The target was an SSI family serine proteinase inhibitor from Actinomycetes.

Target sequence: MRLSCPDIHRRHPHAGAACDALTWARGDLDALPGEPHTCTREYDPVTATATGTWRGVPINWRKEFPNACTMDSATGPVFRF

Starting antibody Fv, numbered sequentially along each chain: VH: QVHLQQSGAELMKPGASVKISCKATGYTLTSRIMEWVKQRPGHGLEWLGEININNGYAHYNEKFKGKATFTTDTSSNTAYMQLSSLTSEDSAVYYCSRHNAKQYEVYWGQGTSVTVSS VL: DIVMTQATPSIPVTPGESVSISCRSNKSLLRSNGINLLYWFLQRPGQSPRLLIFRASNRVSGVPDRFSGSGSGTAFTLRISRVEAADVGIYFCLQLLDPLDTFGAGTKLELK

Predicted starting complex, target first:
């Protein structure tokens, strides 16, 4: 998936909300506010990756989550695609 | 909560350099980005830039590039800002700050006064 | 660069009065999802700035409801009803839409 802020590619289904979250987190994907919600304790791991730049600074980020629900809770609209 | 403790006031001569520290403590650190802000009387607040304390990547306000240099010590969770070639225009209070992205809060250090006198 | 203008540098006030503080930008701060990236800070005398309002109209936890933010696009207002002595200080607006953060010059609220 490709995202820019502002959204010039029109590929990301939640680009506005994703950009707002990234702006407040100052591009730190570990600091995303997410959309906290309750998840099961099911262990079905997923891995999120991101590469690119934020305001001219390189991003190379990878994180494993116990399941897709916990990833969504932690990252919100950014990985909702 | 996060606490940002800055180093003490500095009285400096023109042409010198000064290094200001900002140490973060607390049980919750939600952002790795430390920001620096300058405040002069009558001039409001100016954003100097930011640094990721884990990887050292910095983004500078172009106006201050070459004047300010950001560094970090990840092991002590401390950010540093060095101001070079000091002039009277560098006399200000300097703040470090850090977003709490999860709760829409901003933590600020107590400020470090730098006075440059002839 | 986005220029933030607070046209009124100082507002004298009597406790119990209501006051409005204005902030304008030279470019719209409204994102396509309806969110304005405009923030209000208070700096009390001798203290560091404190965030009051995020995204133009949302109060930070612990901020009294007599503080309210409004506006959209290029024009924003912070309203303080029933001003108290503890409300004196300098109020700044900040924009986060552009990667170069910019603040307004501030509006000082002071007792008559």
């Amino acid at each position: 998936m490709r995202l820019s802020c502002p959204d010039i590619h029109r590929r990301h289904p939640h680009a506005g909300a994703a950009c707002d979250a990234l702006t407040w987190a100052r591009g730190d994907l570990d600091a995303l506010p997410g959309e906290p919600h309750t998840c099961t304790r099911e262990y079905d791991p997923v891995t999120a990756t991101a590469t690119g730049t934020w305001r001219g600074v390189p991003i190379n980020w990878r994180k494993e989550f116990p399941n897709a629900c916990t990833m969504d809770s932690a990252t919100g609209p950014v990985f909702r695609f | 909560q996060v606490h940002l403790q800055q180093s003490g006031a500095e009285l400096m001569k023109p042409g010198a350099s000064v290094k200001i520290s900002c140490k973060a403590t607390g049980y919750t650190l939600t952002s790795r980005i430390m920001e620096w802000v300058k405040q002069r009387p009558g001039h409001g607040l100016e954003w100097l830039g930011e640094i990721n304390i884990n990887n050292g990547y910095a983004h500078y306000n172009e106006k201050f590039k070459g004047k300010a240099t950001f560094t970090t010590d990840t092991s002590s969770n401390t950010a540093y800002m060095q101001l070079s070639s000091l002039t009277s225009e560098d006399s200000a209070v300097y703040y470090c700050s850090r977003h709490n992205a999860k709760q829409y809060e901003v933590y600020w250090g107590q400020g470090t006064s730098v006075t440059v006198s002839s | 660069d986005i220029v933030m203008t607070q046209a009124t540098p100082s507002i004298p006030v009597t406790p119990g009065e209501s006051v409005s503080i204005s902030c304008r930008s030279n470019k719209s701060l409204l994102r396509s999802n309806g969110i304005n990236l405009l923030y209000w800070f208070l700096q009390r005398p001798g203290q560091s700035p404190r965030l009051l309002i995020f995204r133009a109209s949302n109060r930070v936890s612990g901020v009294p409801d007599r503080f309210s933010g409004s506006g959209s696009g290029t024009a924003f207002t912070l309203r303080i009803s029933r001003v108290e002595a503890a409300d004196v200080g300098i109020y700044f607006c900040l924009q986060l839409l552009d990667p170069l953060d910019t603040f307004g010059a501030g509006t000082k609220l002071e007792l008559k």

All structures and outcomes described here were predicted by a model, and none was measured in an experiment.

## Candidate 1: light-chain L96Q

Replacing light-chain L96 with glutamine weakened predicted binding. The leucine, in CDR-L3, had rested against W24 on the target's helix, and without it the complex could not be modelled with confidence. A polar amide was probably a poor substitute for hydrocarbon beside the indole ring. The starting design remained the parent.

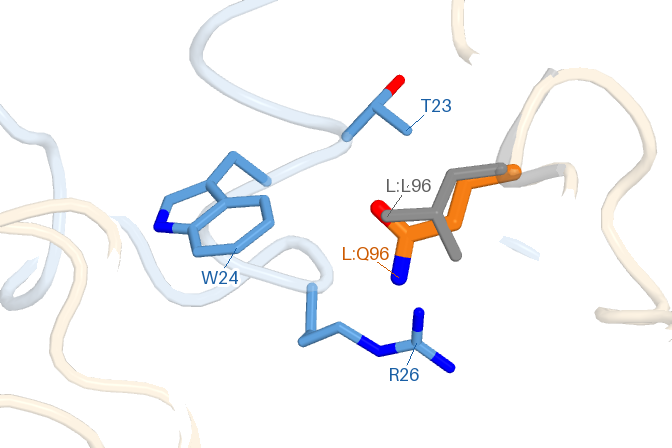
Light-chain L96Q near target T23, W24 and R26, with the old side chain gray, the new one orange and the target's residues blue. These views use one predicted model apiece and draw its polar contacts as dashes; the text counts only contacts that most of the models share.

## Candidate 2: light-chain R31Y

Light-chain R31Y, in CDR-L1, gave stronger predicted binding and became the parent. The arginine had lain against target G16 and formed a salt bridge with D20. Tyrosine gave up that bridge but covered target P6, G16 and C19, a largely nonpolar patch that could suit a flat ring. Light-chain D101 also gained a salt bridge to target R55, so the benefit may not have been entirely local.

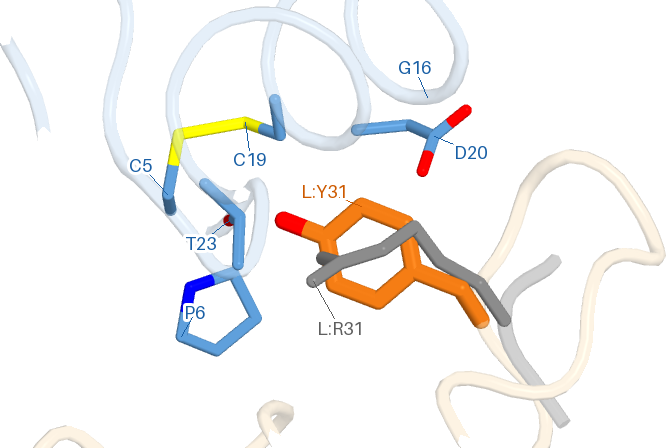
Light-chain R31Y with target P6, G16, C19 and D20.

## Candidate 3: heavy-chain A101G and Y104D

With heavy-chain A101G and Y104D together, predicted binding was far weaker. In the parent's CDR-H3, the alanine had touched target W24 and A25, and the tyrosine had also met W24. The candidate had no reliable placement on the target. Stripping away nonpolar surface and bringing a charge near the tryptophan were plausible causes, though the two replacements could not be judged separately.

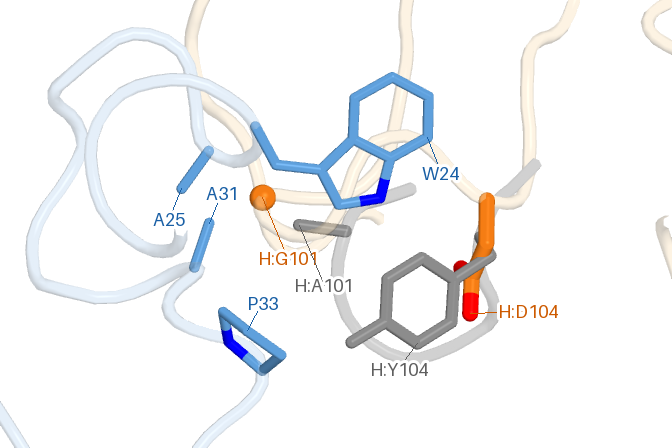
Heavy-chain A101G and Y104D, laid onto the parent's pose, with target W24, A25, A31 and P33.

## Candidate 4: heavy-chain H99L

Predicted binding fell sharply with heavy-chain H99L. This CDR-H3 histidine had contacted target W24 and R26 while hydrogen bonding to the W24 backbone. Leucine offered neither a flat ring nor a polar group, and the model found no convincing arrangement of the complex, leaving it unclear which loss mattered.

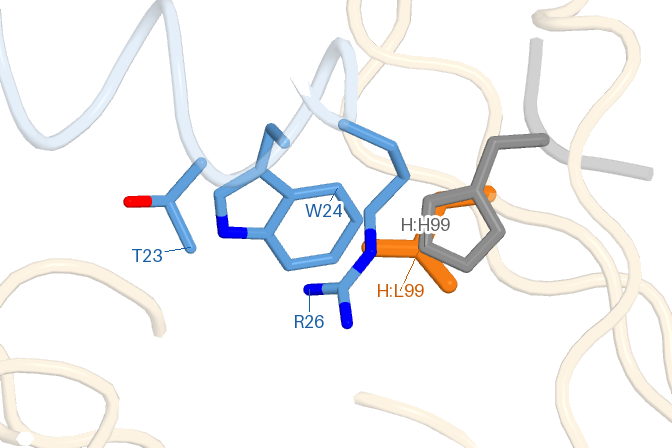
Heavy-chain H99L beside target T23, W24 and R26.

## Candidate 5: heavy-chain H99F

Heavy-chain H99F left predicted binding about the same, and the parent was retained. Phenylalanine kept the contacts with target W24 and R26 without the hydrogen bond. Around it, heavy-chain S31 reached target A25, heavy-chain A101 reached P33 and light-chain Y31 reached A15, while light-chain L96 left W24. Set beside the leucine result, this suggested that a flat ring mattered more here than the hydrogen bond.

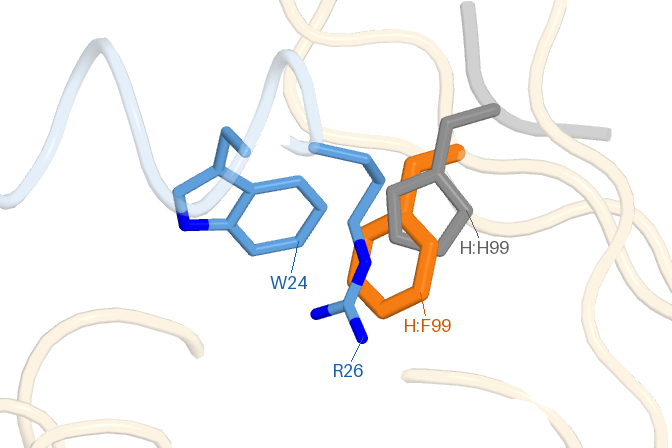
Heavy-chain H99F with target W24 and R26.

## Candidate 6: light-chain Y39D

The light-chain Y39D candidate was predicted to bind much more weakly. The CDR-L1 tyrosine had lain against target W24, which the short aspartate only grazed. Light-chain F54 picked up contact with the tryptophan, but light-chain L96 lost it, and heavy-chain H99 lost its hydrogen bond to the W24 backbone. Exchanging a ring for a carboxylate seemed to unsettle the whole pocket.

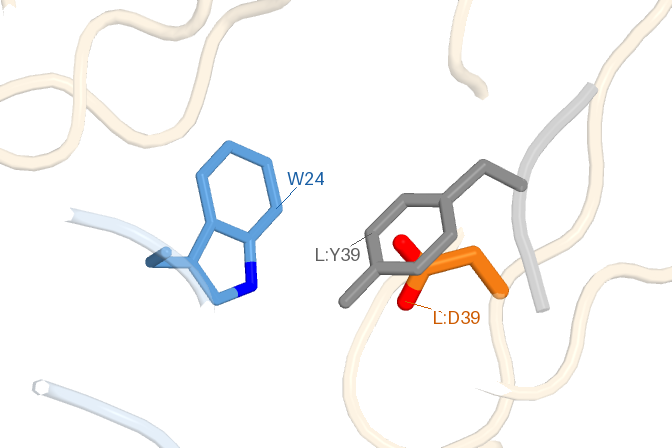
Light-chain Y39D and target W24.

## Candidate 7: light-chain L97F

Light-chain L97F strengthened predicted binding and was carried forward. The leucine, in CDR-L3, had made no consistent contact with the target, and phenylalanine only brushed target R55. Light-chain N33 gained contact with target A17, whereas light-chain Y31 lost P6 and light-chain D101 lost its bridge to target R55. These contacts did not readily explain the gain.

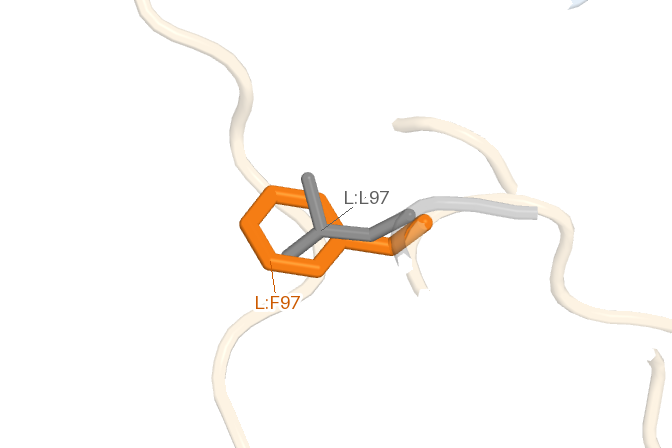
Light-chain L97F, with no target residue close enough to be drawn.

## Candidate 8: heavy-chain H99R and E105D

Combining heavy-chain H99R with E105D made predicted binding far weaker. The histidine had sat against target W24 and R26, whereas the glutamate, further along CDR-H3, had scarcely reached W24. No trustworthy pose emerged for the pair. Placing an arginine beside the positively charged R26 was the likelier problem, but neither replacement was tested alone.

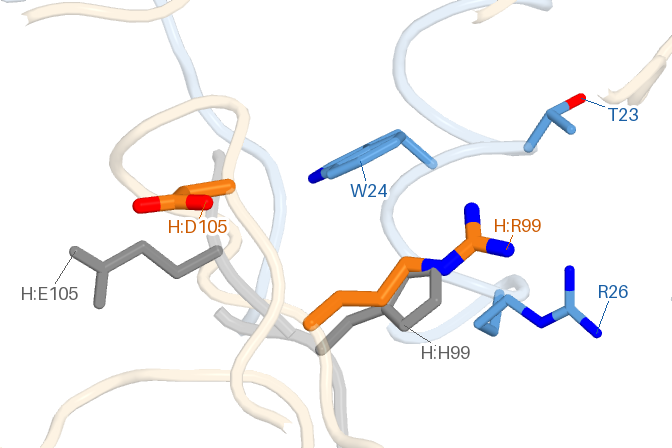
Heavy-chain H99R and E105D near target T23, W24 and R26.

## Candidate 9: heavy-chain E50Y and light-chain N33W

Heavy-chain E50Y with light-chain N33W produced a large drop in predicted binding. The CDR-H2 glutamate had formed a salt bridge with target R26, and the CDR-L1 asparagine had lain close to target G16 and A17. The model could not settle on a complex. Tyrosine removed a countercharge for R26 and tryptophan may have crowded the helix, so either or both could have been responsible.

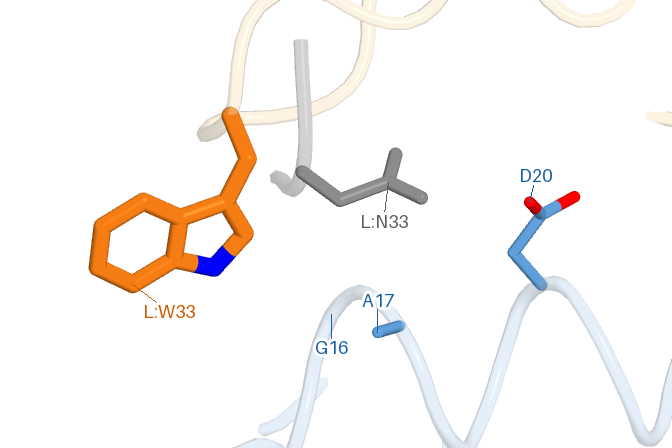
Light-chain N33W, laid onto the parent's pose, with target G16, A17 and D20.

## Candidate 10: heavy-chain N100D and light-chain L37S

Predicted binding was stronger with heavy-chain N100D and light-chain L37S, and both entered the parent. Heavy-chain position 100, in CDR-H3, only skimmed target W24 before and after. In CDR-L1, the leucine had marginally touched target D20 and T23, and serine made no lasting contact.

Elsewhere, light-chain I35 settled against target D20 and light-chain F97 against P6, while heavy-chain S31 lost a hydrogen bond to the A25 backbone. The loops may have seated better, but neither replacement could be credited individually.

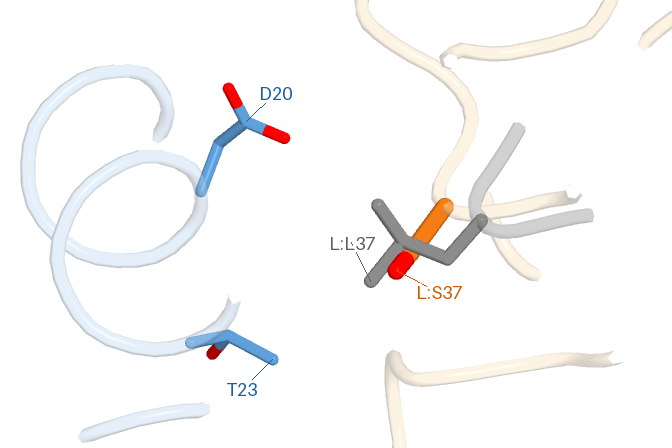
Light-chain L37S near target D20 and T23.

## Candidate 11: heavy-chain H99L

Tried on the updated parent, heavy-chain H99L weakened predicted binding, though less severely than before. Leucine still touched target W24 and R26 but lacked the histidine's hydrogen bond. Heavy-chain R32 lost its backbone hydrogen bond to target D28, and heavy-chain A101 lost both its backbone hydrogen bond to W24 and its contact with A25.

New interactions, between heavy-chain A101 and target P33 and between light-chain Y39 and W24, did not compensate. Since phenylalanine had been tolerated, the branched shape probably fitted less well than a ring.

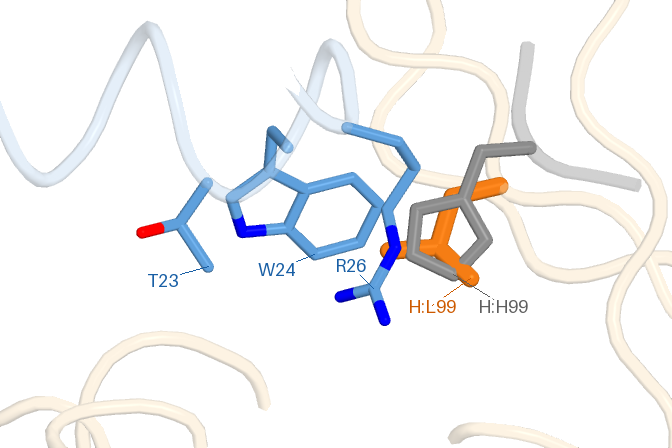
Heavy-chain H99L with target T23, W24 and R26.

## Candidate 12: light-chain L30V

Light-chain L30V made no appreciable difference to predicted binding and was not kept. Neither side chain at this CDR-L1 position engaged the target consistently. Hydrogen bonds appeared from heavy-chain S31 to the target A25 backbone and from light-chain S32 to target D7, but brought no evident benefit.

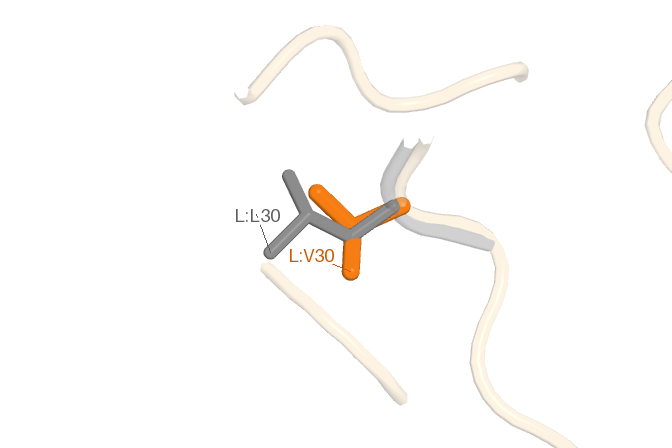
Light-chain L30V, with no target residue near enough to show.

## Candidate 13: heavy-chain D100Y

Changing heavy-chain D100 to tyrosine gave weaker predicted binding. The aspartate had only just reached target W24, and tyrosine found no steady partner. So small a change in contacts did not account for the result. A small polar residue, such as the aspartate or the original asparagine, may have better supported the shape of CDR-H3.

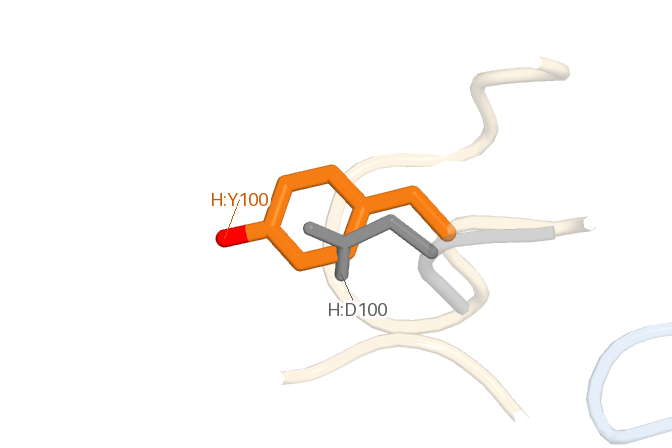
Heavy-chain D100Y, with no target residue within drawing range.

## Candidate 14: light-chain N33V and D98S

Together, light-chain N33V and D98S gave stronger predicted binding, and this candidate became the parent. Valine relinquished the asparagine's contacts with target G16 and A17. In CDR-L3, where aspartate had made no consistent contact, S98 formed a hydrogen bond through its backbone to target R55.

Light-chain I35 also reached target A17, and light-chain R55, in CDR-L2, came against target D20. Because the new hydrogen bond used the backbone, loop positioning may have mattered more than the serine hydroxyl. The contribution of each replacement remained unresolved.

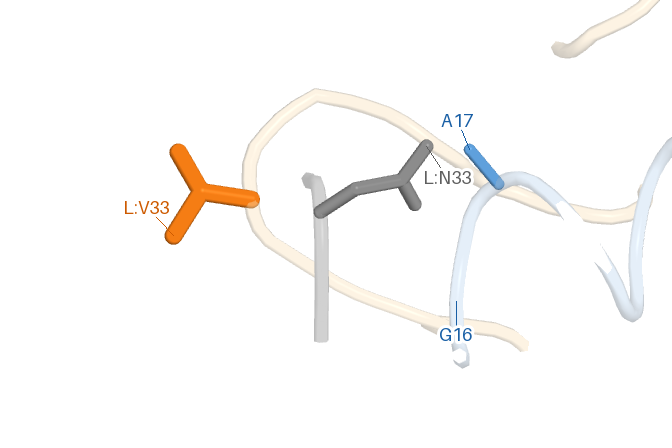
Light-chain N33V with target G16 and A17.

## Candidate 15: light-chain I35T and D101R

Predicted binding became far weaker when light-chain I35T was paired with light-chain D101R. The CDR-L1 isoleucine had covered target A17 and D20, and the CDR-L3 aspartate had formed a salt bridge with target R26. The candidate could not be placed with any certainty. Reversing the charge beside R26 probably introduced repulsion, although the smaller, more polar threonine may also have contributed.

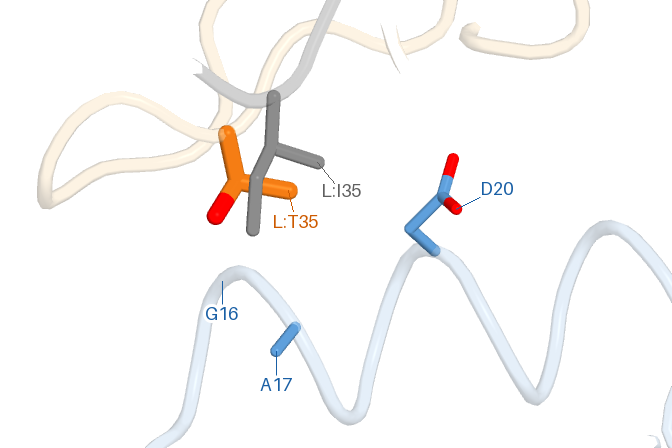
Light-chain I35T beside target G16, A17 and D20.

## Candidate 16: heavy-chain R32Y

Heavy-chain R32Y, in CDR-H1, was predicted to bind more weakly than the parent. The arginine had taken part in a backbone hydrogen bond with target D28, whereas tyrosine made only glancing contact there. Besides losing that bond, the candidate lost a positive charge that plausibly suited the acidic target loop carrying D28 and D30.

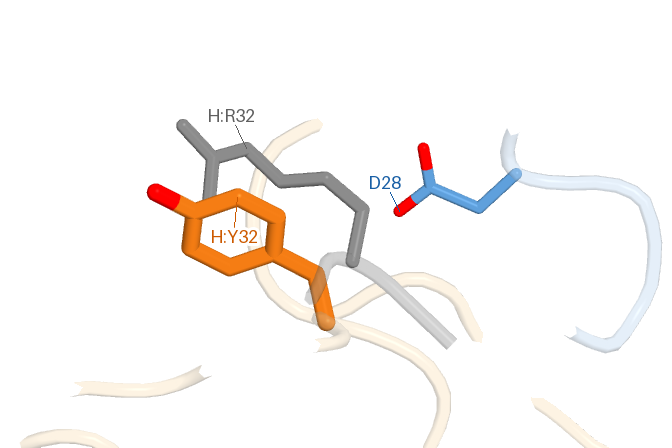
Heavy-chain R32Y and target D28.

## Candidate 17: light-chain D101N

Predicted binding was essentially unchanged by light-chain D101N, so the parent kept its aspartate. The salt bridge to target R26 became a hydrogen bond. A neutral acceptor appeared sufficient here, perhaps because heavy-chain E35 and E50 still supplied negative charge around the arginine.

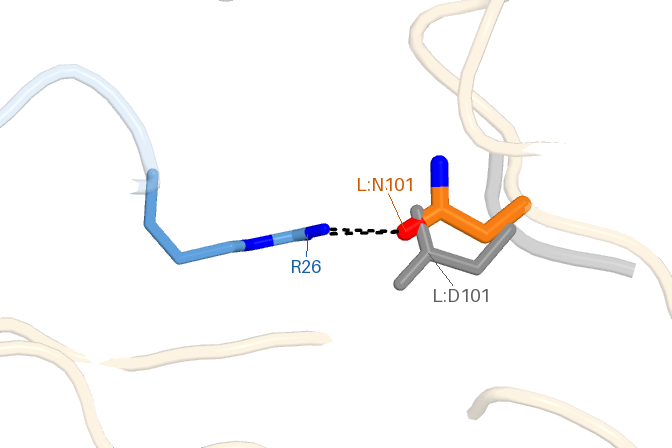
Light-chain D101N with target R26.

## Candidate 18: light-chain Y31R

Restoring the original arginine with light-chain Y31R left predicted binding about level, and the tyrosine stayed. Both residues lay along target G16, C19 and D20 and hydrogen bonded to T23, although arginine also brought its charge near target R55. The earlier advantage of tyrosine therefore seemed to depend on its surroundings, which had since changed.

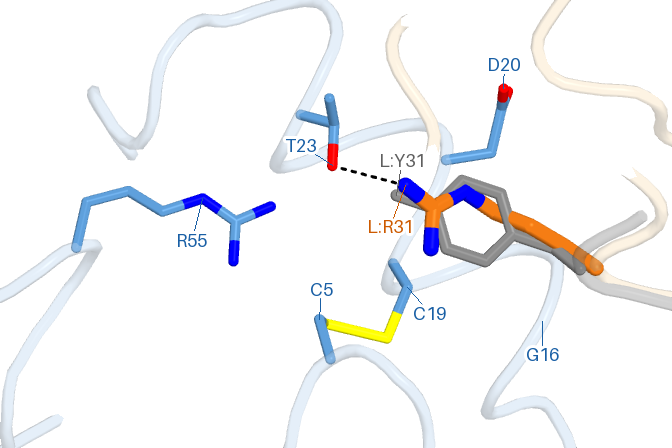
Light-chain Y31R with target G16, C19, D20, T23 and R55.

## The final design

The best design was candidate 14, which carried heavy-chain N100D and light-chain R31Y, N33V, L37S, L97F and D98S. Its predicted binding was far stronger than that of the starting design, and its interface was modelled with confidence.

Final sequences: VH: QVHLQQSGAELMKPGASVKISCKATGYTLTSRIMEWVKQRPGHGLEWLGEININNGYAHYNEKFKGKATFTTDTSSNTAYMQLSSLTSEDSAVYYCSRHDAKQYEVYWGQGTSVTVSS VL: DIVMTQATPSIPVTPGESVSISCRSNKSLLYSVGINSLYWFLQRPGQSPRLLIFRASNRVSGVPDRFSGSGSGTAFTLRISRVEAADVGIYFCLQLFSPLDTFGAGTKLELK

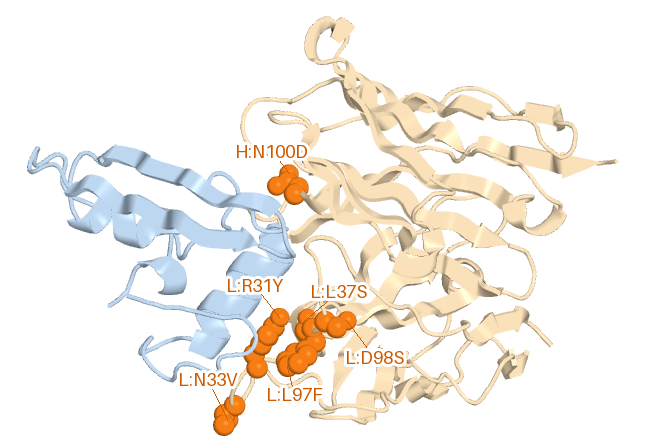
The whole final complex, with the target pale blue, the binder pale orange and the side chains that differ from the start as orange spheres.

## What the target wanted

Above all, the predictions favored a nonpolar and aromatic enclosure for target W24, built from heavy-chain H99, A101, Y104 and V106 and light-chain Y39, L51 and L96. Heavy-chain position 99 did best with a flat ring, either histidine or phenylalanine. Next to this pocket, target R26 was held by heavy-chain E35 and E50 and light-chain D101, the last of which could also be asparagine.

Along the target's helix, the favored arrangement had tyrosine or arginine at light-chain position 31, nonpolar I35 against A17 and D20, and light-chain R55 in a salt bridge with D20. On the loop beyond, arginine was preferred to tyrosine at heavy-chain position 32, facing target D28. The gains came from around this core, including light-chain F97, which ended up against target P6, and the pairs that placed smaller or polar residues in the surrounding loops.

The predictions argued against polar or acidic substitutes for the residues lining the W24 pocket, leucine at heavy-chain position 99 and tyrosine at heavy-chain position 100. With less certainty, since these changes came only in pairs, they also argued against removing a glutamate or adding positive charge near target R26, and against tryptophan at light-chain position 33.